The target is a DUF7793 domain-containing protein from Cryomorpha ignava: MKLRSIFDRMKKQRLTDTNFEFHLDDRGFYYLRLKEGEEFNMKDIKNINLFILENRDSFQKPFLIEFGYGSTISDGVQEHLTNSANRFSTADAILISTYAHQLIAKFYIRHYKPTKPTKIFESIFEALEWIEKQG

The starting design is an 82-residue minibinder: HRTEAEARAAAAKTLAFDEDFVDGILARGRRTGNDTLLANIPKTRETLADLLDDAENGGDLTADEIVQRAERAMDELISYVN

Structure prediction before any mutation:
């Protein structure tokens, strides 16, 4: 077995852009992290969908969605989420770490009418514990 | 607060997103050799096209019903991915 072939098999299943990072965590959930001060847009949803669809592994899993300090979602994303479920998600854990994001998350849940289990957390430990109970 | 016209416009955007999503699902089906998934693509496309025509040109369905039917069609298609 050639050394190059070994490195190819260690490929990372990670999508990174200027405004977010997305991967399938080894613990069996999708981890979407919105970077500080950046806006999440409809093109990002499309790119994440394509990334998941190009992967041969498990299709639907829980999501952990972390909002970095000062991150936002565009009006287009907000409108989309009122009309469409995240089709790759079995449950959504929304991780926030600041008071400003608490206000945004409350507005999001009031406006977004989730068809799947959805809950807001300040602790990644509690979020992961909840995700395991959804499985 | 949102008018029916605004809701139908939003539904049309959702249907356009769903049609693009079906294209991604087709590509995955071809890469993985998933014949069941591939066989169901035409049915889903026909459903989405009918719903889009209803959203744009008027029909018996409300915007909420259009979105609900699109969601069911997409959920069914996605059930074949695994």
């Amino acid at each position: 077995m050639k050394l190059r072939s070994i490195f190819d098999r260690m490929k990372k299943q990670r999508l990174t852009d200027t405004n977010f990072e997305f991967h399938l965590d080894d613990r069996g959930f999708y981890y979407l992290r919105l970077k500080e001060g950046e806006e999440f847009n409809m093109k990002d949803i499309k790119n994440i969908n394509l990334f998941i669809l190009e992967n041969r592994d498990s299709f639907q899993k829980p999501f952990l969605i972390e909002f970095g300090y000062g991150s936002t979602i565009s009006d287009g994303v907000q409108e989309h989420l009122t009309n469409s479920a995240n089709r790759f998600s079995t449950a959504d854990a929304i991780l926030i770490s600041t008071y400003a994001h608490q206000l945004i998350a409350k507005f999001y849940i009031r406006h977004y009418k989730p068809t799947k289990p959805t809950k807001i957390f300040e602790s990644i430990f509690e979020a992961l514990e909840w995700i395991e109970k959804q499985g | 607060h949102r008018t029916e016209a605004e809701a139908r416009a939003a539904a049309a955007k959702t249907l356009a997103f769903d049609e693009d999503f079906v294209d991604g699902i087709l590509a995955r089906g071809r890469r993985t050799g998933n014949d069941t998934l591939l066989a169901n693509i035409p049915k889903t496309r026909e459903t989405l096209a009918d719903l889009l025509d209803d959203a744009e040109n008027g029909g018996d369905l409300t915007a909420d019903e259009i979105v609900q039917r699109a969601e069911r069609a997409m959920d069914e298609l996605i059930s074949y991915v695994n």

Binder helices 1 and 3 meet a site of helices and loops. It offers nonpolar side chains (M42, I45, L53, F59, F88), charged ones (K46, E79, R87) and polar ones (N49, H80, N83). All structures and binding changes here are computed, and none is confirmed by measurement. Each round mutates the incumbent, the best design so far, and is compared with it.

Round 1 pairs M74Q with N82W. Binder M74, in helix 3, rests against target R87, and the terminal N82 against target F59. The mutant is classified as affinity-reducing in the prediction and is dropped. No reliable pose emerges, so neither mutation can be singled out.

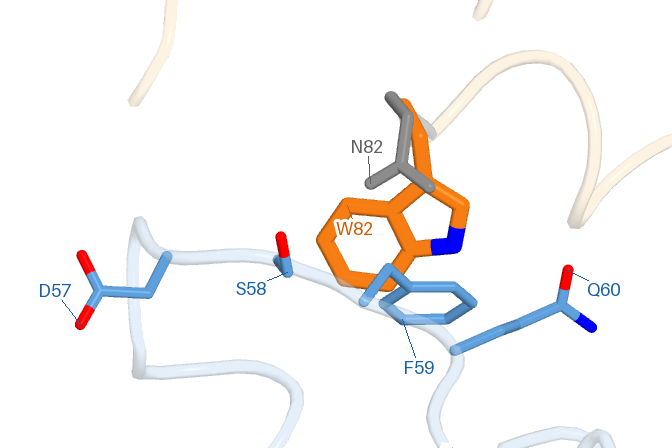
N82W near target D57, S58, F59 and Q60, overlaid on the earlier pose, with the old side chain gray, the new one orange and target residues blue. In every panel, a dashed line is a polar contact in that particular model; the text goes by what most predictions agree on, which may be fewer bonds.

Round 2 tests E71M in helix 3, where the glutamate grazes target S84, A85 and R87. The mutation probably makes no difference to predicted binding and is not kept. Methionine only brushes N83, A85 and R87. Binder D75 gains a salt bridge to R87 while binder V81 leaves F59, changes that may offset each other.

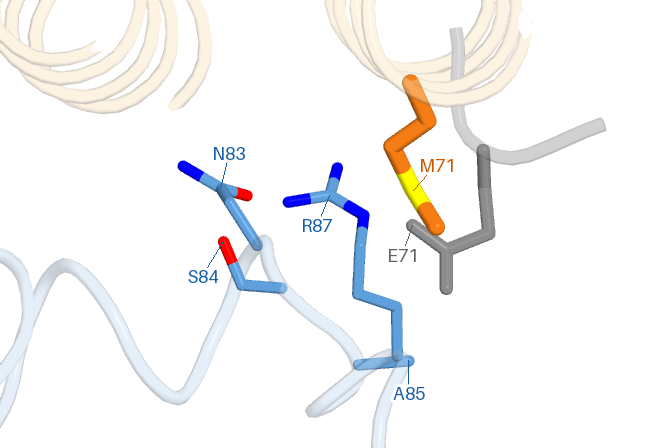
E71M beside target N83, S84, A85 and R87.

Round 3 combines A10N and F17M in helix 1. Binder A10 touches target E79, and F17 nestles among target M42, I45, K46 and H80. In the model, the variant looks like a worse binder than the incumbent and is discarded. Its placement is uncertain. A flexible methionine may fill the ring's space poorly, but A10N could also be responsible.

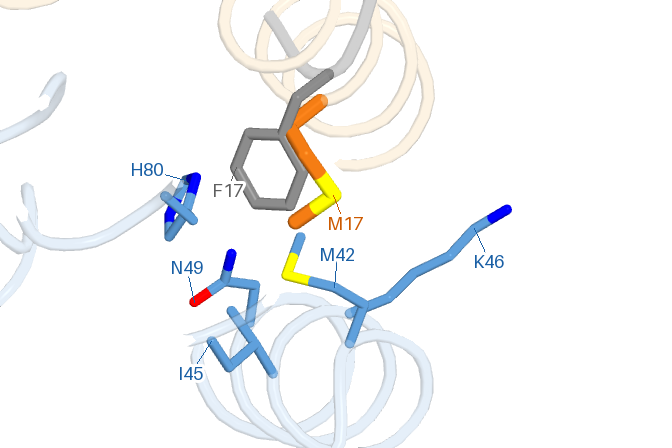
F17M among target M42, I45, K46, N49 and H80.

Round 4 introduces R2Y and F21Y. Binder R2, in the N-terminal loop, skims target T82 and N83, while F21 in helix 1 contacts target N49, L53, R87 and F88. With both tyrosines in place, the binder is predicted to underperform the incumbent, which stands. Without a trustworthy pose, contacts offer no explanation.

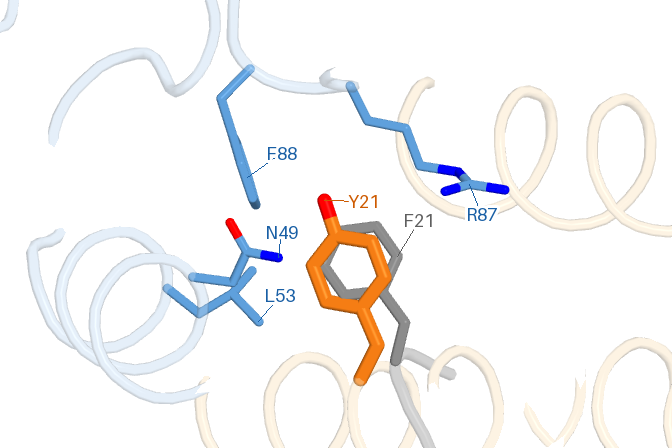
F21Y with target N49, L53, R87 and F88.

Round 5 makes R2K and E71N, replacing two binder residues that only lightly touch the target between T82 and R87. The computed classification is strongly affinity-enhancing, and this mutant becomes the incumbent. N71 hydrogen-bonds to R87 and the N83 backbone, and binder T14 gains a hydrogen bond to N83. K2 merely grazes E79. The short amide seems well matched to this polar edge, although its effect is not separated from that of R2K.

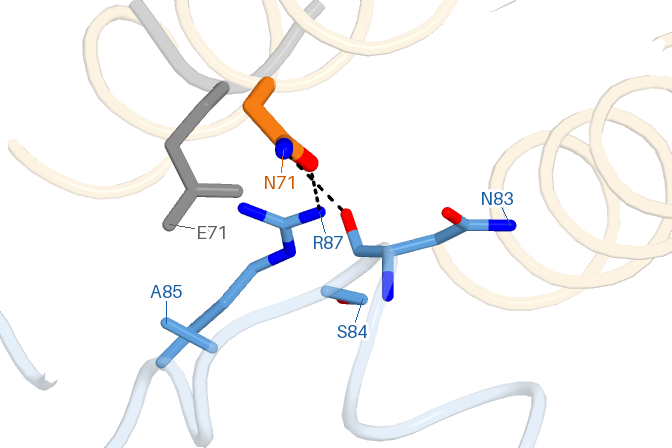
E71N beside target N83, S84, A85 and R87.

Round 6 brings together R28Y, D53E and N71Q. Binder R28, in helix 1, lies against target L53 and hydrogen-bonds to its backbone. Binder D53, in helix 2, has no stable target contact, and N71 bonds to N83 and R87. The set is expected to impair binding greatly and is rejected. Y28 shifts to target E54 and R56, binder E53 remains uninvolved, and Q71 loses the asparagine's hydrogen bonds. Binder A10 and T14 also release E79 and N83, suggesting that this polar edge has loosened.

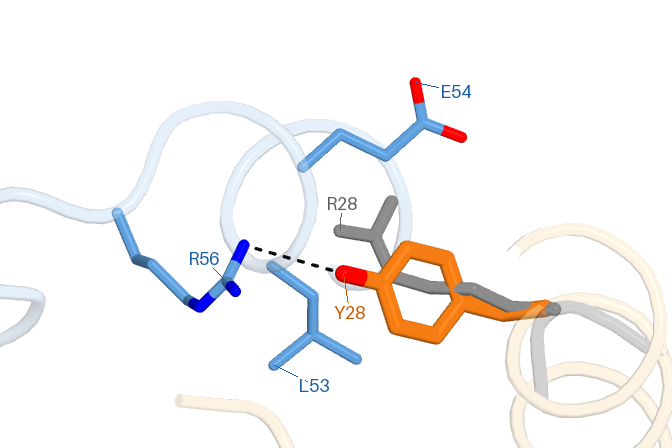
R28Y with target L53, E54 and R56, the old binder overlaid on the new pose.

Round 7 tests F21D and R28K. Binder F21 now contacts target N49, L53 and F88, and R28 holds L53. The variant models as a worse binder than the incumbent and is set aside. D21 hydrogen-bonds to N49, and K28 keeps L53 while reaching the R56 backbone. Binder K13 loses its salt bridge to E79, and binder R31 its bond to the L53 backbone. A charge beside nonpolar L53 and F88 may be costly, though F21D is not isolated.

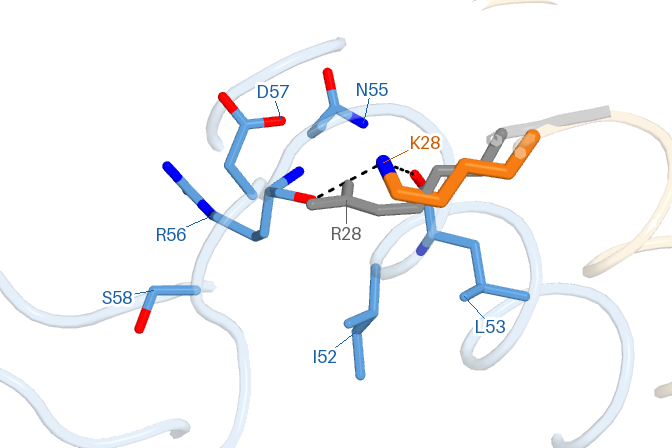
R28K near target L53, N55, R56 and D57.

Round 8 applies F21Y alone, adding a hydroxyl to the ring that meets target N49, L53 and F88. With it in place, the binder appears in the computation to underperform the incumbent by far, so it is not retained. Y21 contacts R87 and F88 but leaves N49 and L53, and the salt bridge from binder K13 to E79 disappears. The site may lack room for a longer, more polar ring.

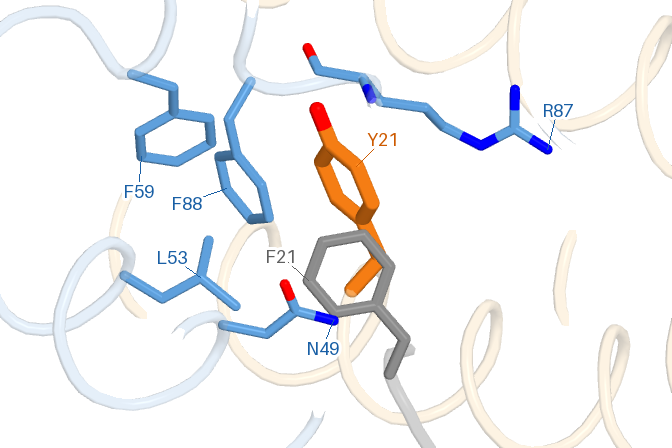
F21Y among target N49, L53, F59, R87 and F88.

Round 9 tries F21I, exchanging the same ring, against target N49, L53 and F88, for a branched aliphatic group. The mutant is classed as strongly affinity-enhancing by prediction and takes over as incumbent. I21 touches only N49, so added contacts do not explain the gain. A compact nonpolar side chain may let helix 1 settle more comfortably, which would also fit the results with tyrosine and aspartate.

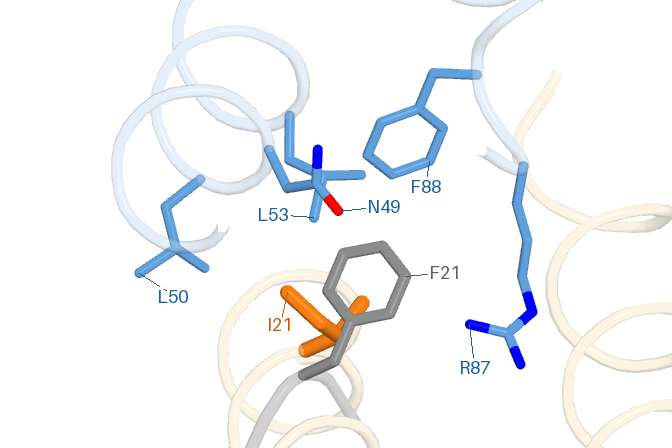
F21I among target N49, L50, L53, R87 and F88.

Round 10 combines I21S, I25V and V81L. Binder I21 and I25, in helix 1, touch target N49 and L53 respectively, and V81 in helix 3 touches target F59. The combination probably impairs modelled binding and is dropped. S21 has no lasting contact, V25 keeps L53, and L81 spans L53 and F59. Binder R28 gains F59, but binder D20 and N82 lose packing against K46 and F59. Serine may be too small and polar for position 21, although the mutations share the result.

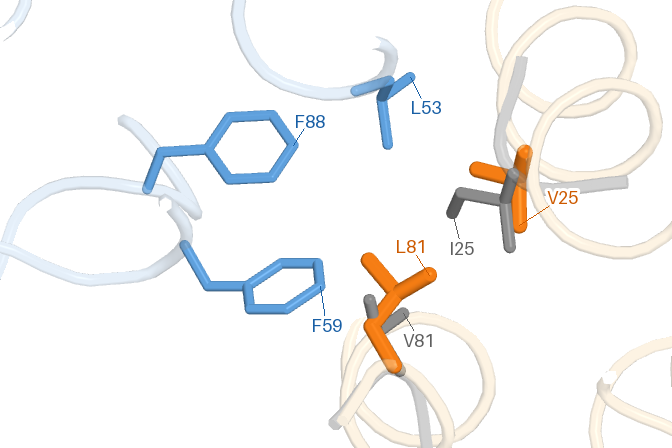
V81L and I25V with target L53, F59 and F88.

Round 11 tests I78D in helix 3, where the isoleucine sits against target F59 and R87. The variant is predicted to be a worse binder than the incumbent and is discarded. D78 forms a salt bridge with R87 but gives up F59, and binder N71 loses its hydrogen bond to R87. The charge pair apparently fails to repay the lost nonpolar packing.

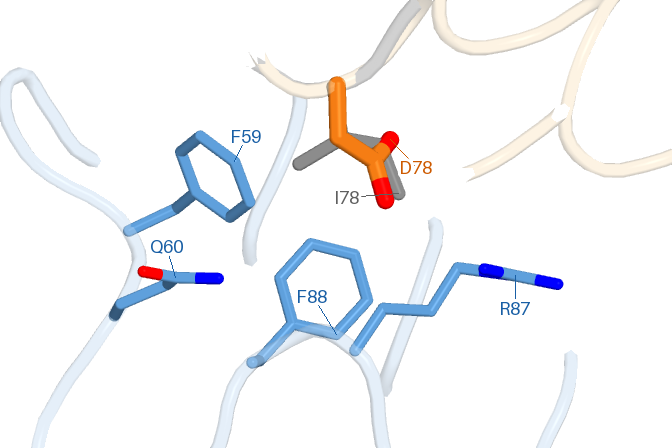
I78D near target F59, Q60, R87 and F88.

Round 12 makes A10S, D18Y and I25M, all in helix 1. Binder A10 touches target E79, D18 forms a salt bridge with target R87, and I25 rests on target L53. With these in place, the design is computed to outbind the incumbent and replaces it. S10 hydrogen-bonds to N83, Y18 lies against R87 and bonds to S84, and M25 keeps L53. Binder T14 gains H80, while binder N71 trades its R87 hydrogen bond for packing, and binder M74 and N82 lose their contacts. A richer polar network around H80, N83 and S84 may account for the gain, which belongs to the set as a whole.

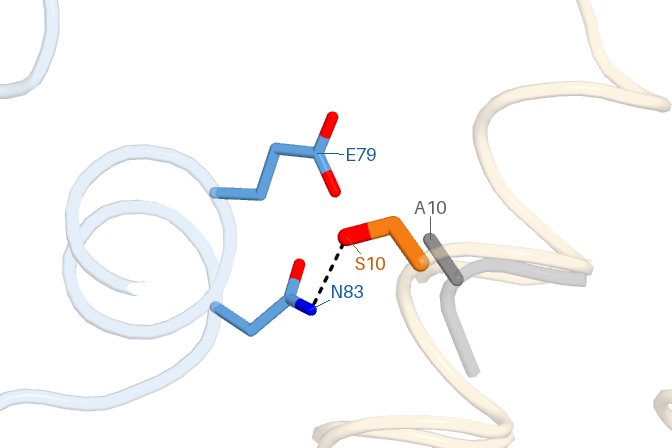
A10S beside target E79 and N83.

Round 13 introduces R31W in helix 1. The arginine contacts target E54 and hydrogen-bonds to the L53 and E54 backbone. The predicted classification is affinity-neutral, and the incumbent stays. W31 lies against E54 and R56 without those bonds, and binder R28 loses its bond to the R56 backbone. Ring packing may roughly compensate for the hydrogen bonds.

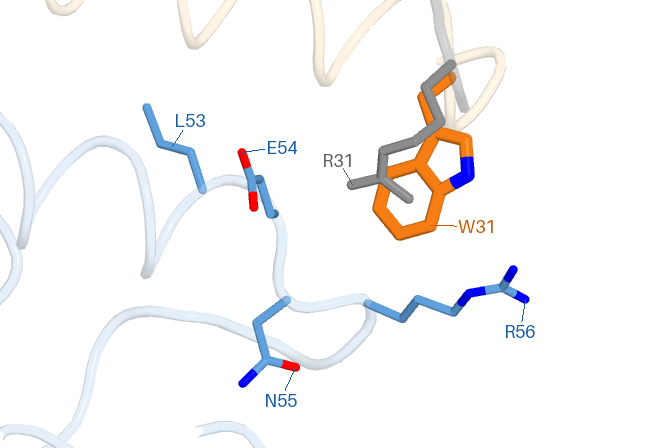
R31W near target L53, E54, N55 and R56.

Round 14 tests D20I, D75S and N82Q. Binder D20 in helix 1 and D75 in helix 3 form salt bridges with target K46 and R87 respectively, while N82 brushes target D57 and S58. The set is expected to impair binding severely and is rejected. No dependable pose is obtained. Removing the acidic partners of these basic residues is a plausible but unproven cause.

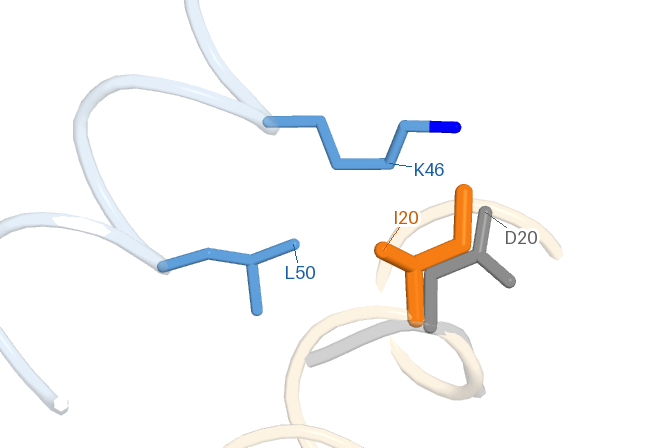
D20I near target K46 and L50, overlaid on the earlier pose.

Round 15 makes V81I, enlarging the binder valine that touches target F59. In the model, the variant looks like neither a better nor a worse binder than the incumbent, and valine is kept. I81 still contacts F59, so the extra carbon seems tolerated without adding much.

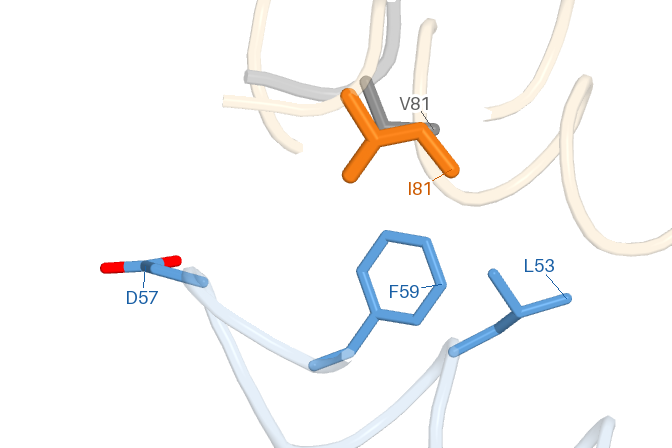
V81I with target L53, D57 and F59.

Round 16 combines Y18W, M25Q and N71Y. Binder Y18 and N71 flank target R87 and hydrogen-bond to target S84 and the N83 backbone respectively, while M25 covers target L53. With these mutations, the binder is predicted to fall far short of the incumbent, which stands. The pose is unresolved. Larger rings might crowd R87, and glutamine might suit L53 poorly, but neither idea is tested alone.

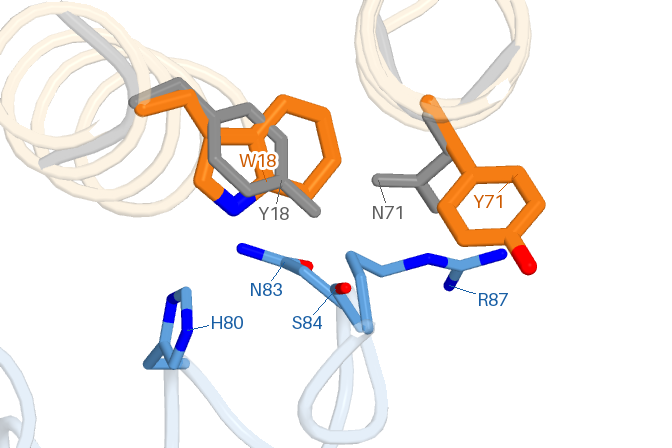
N71Y and Y18W near target H80, N83, S84 and R87, overlaid on the earlier pose.

The best design comes from round 12 and carries R2K, A10S, D18Y, F21I, I25M and E71N. It is predicted to bind far better than the start, with a confidently modelled interface.

Its sequence is: HKTEAEARASAAKTLAFYEDIVDGMLARGRRTGNDTLLANIPKTRETLADLLDDAENGGDLTADEIVQRANRAMDELISYVN

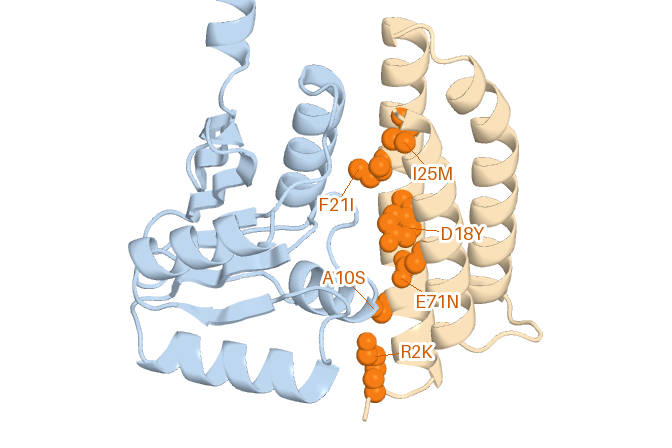
The final complex, with the target pale blue, the binder pale orange and side chains that differ from the start as orange spheres.

For this target, the predictions favor a compact nonpolar residue at binder position 21, the clearest single gain, and nonpolar packing from I78 against target F59 and its neighbors. The best model also places F17 among target M42, I45, K46 and H80, M25 on L53, and valine at 81 on F59, where isoleucine does about as well. Along target H80, N83 and S84, the favored combination is small hydrogen-bonding residues (S10, T14, N71) with a tyrosine at 18 that also lies against R87. Binder K13, D20 and D75 supply opposite charges to target E79, K46 and R87, while R28 and R31 bond to the backbone around L53.

The predictions argue most directly against tyrosine at 21 and aspartate at 78, even though the latter makes a salt bridge. On weaker evidence from combined mutations, they also disfavor aspartate or serine at 21, glutamine or tyrosine at 71, replacing F17, and removing the acids at 20 and 75.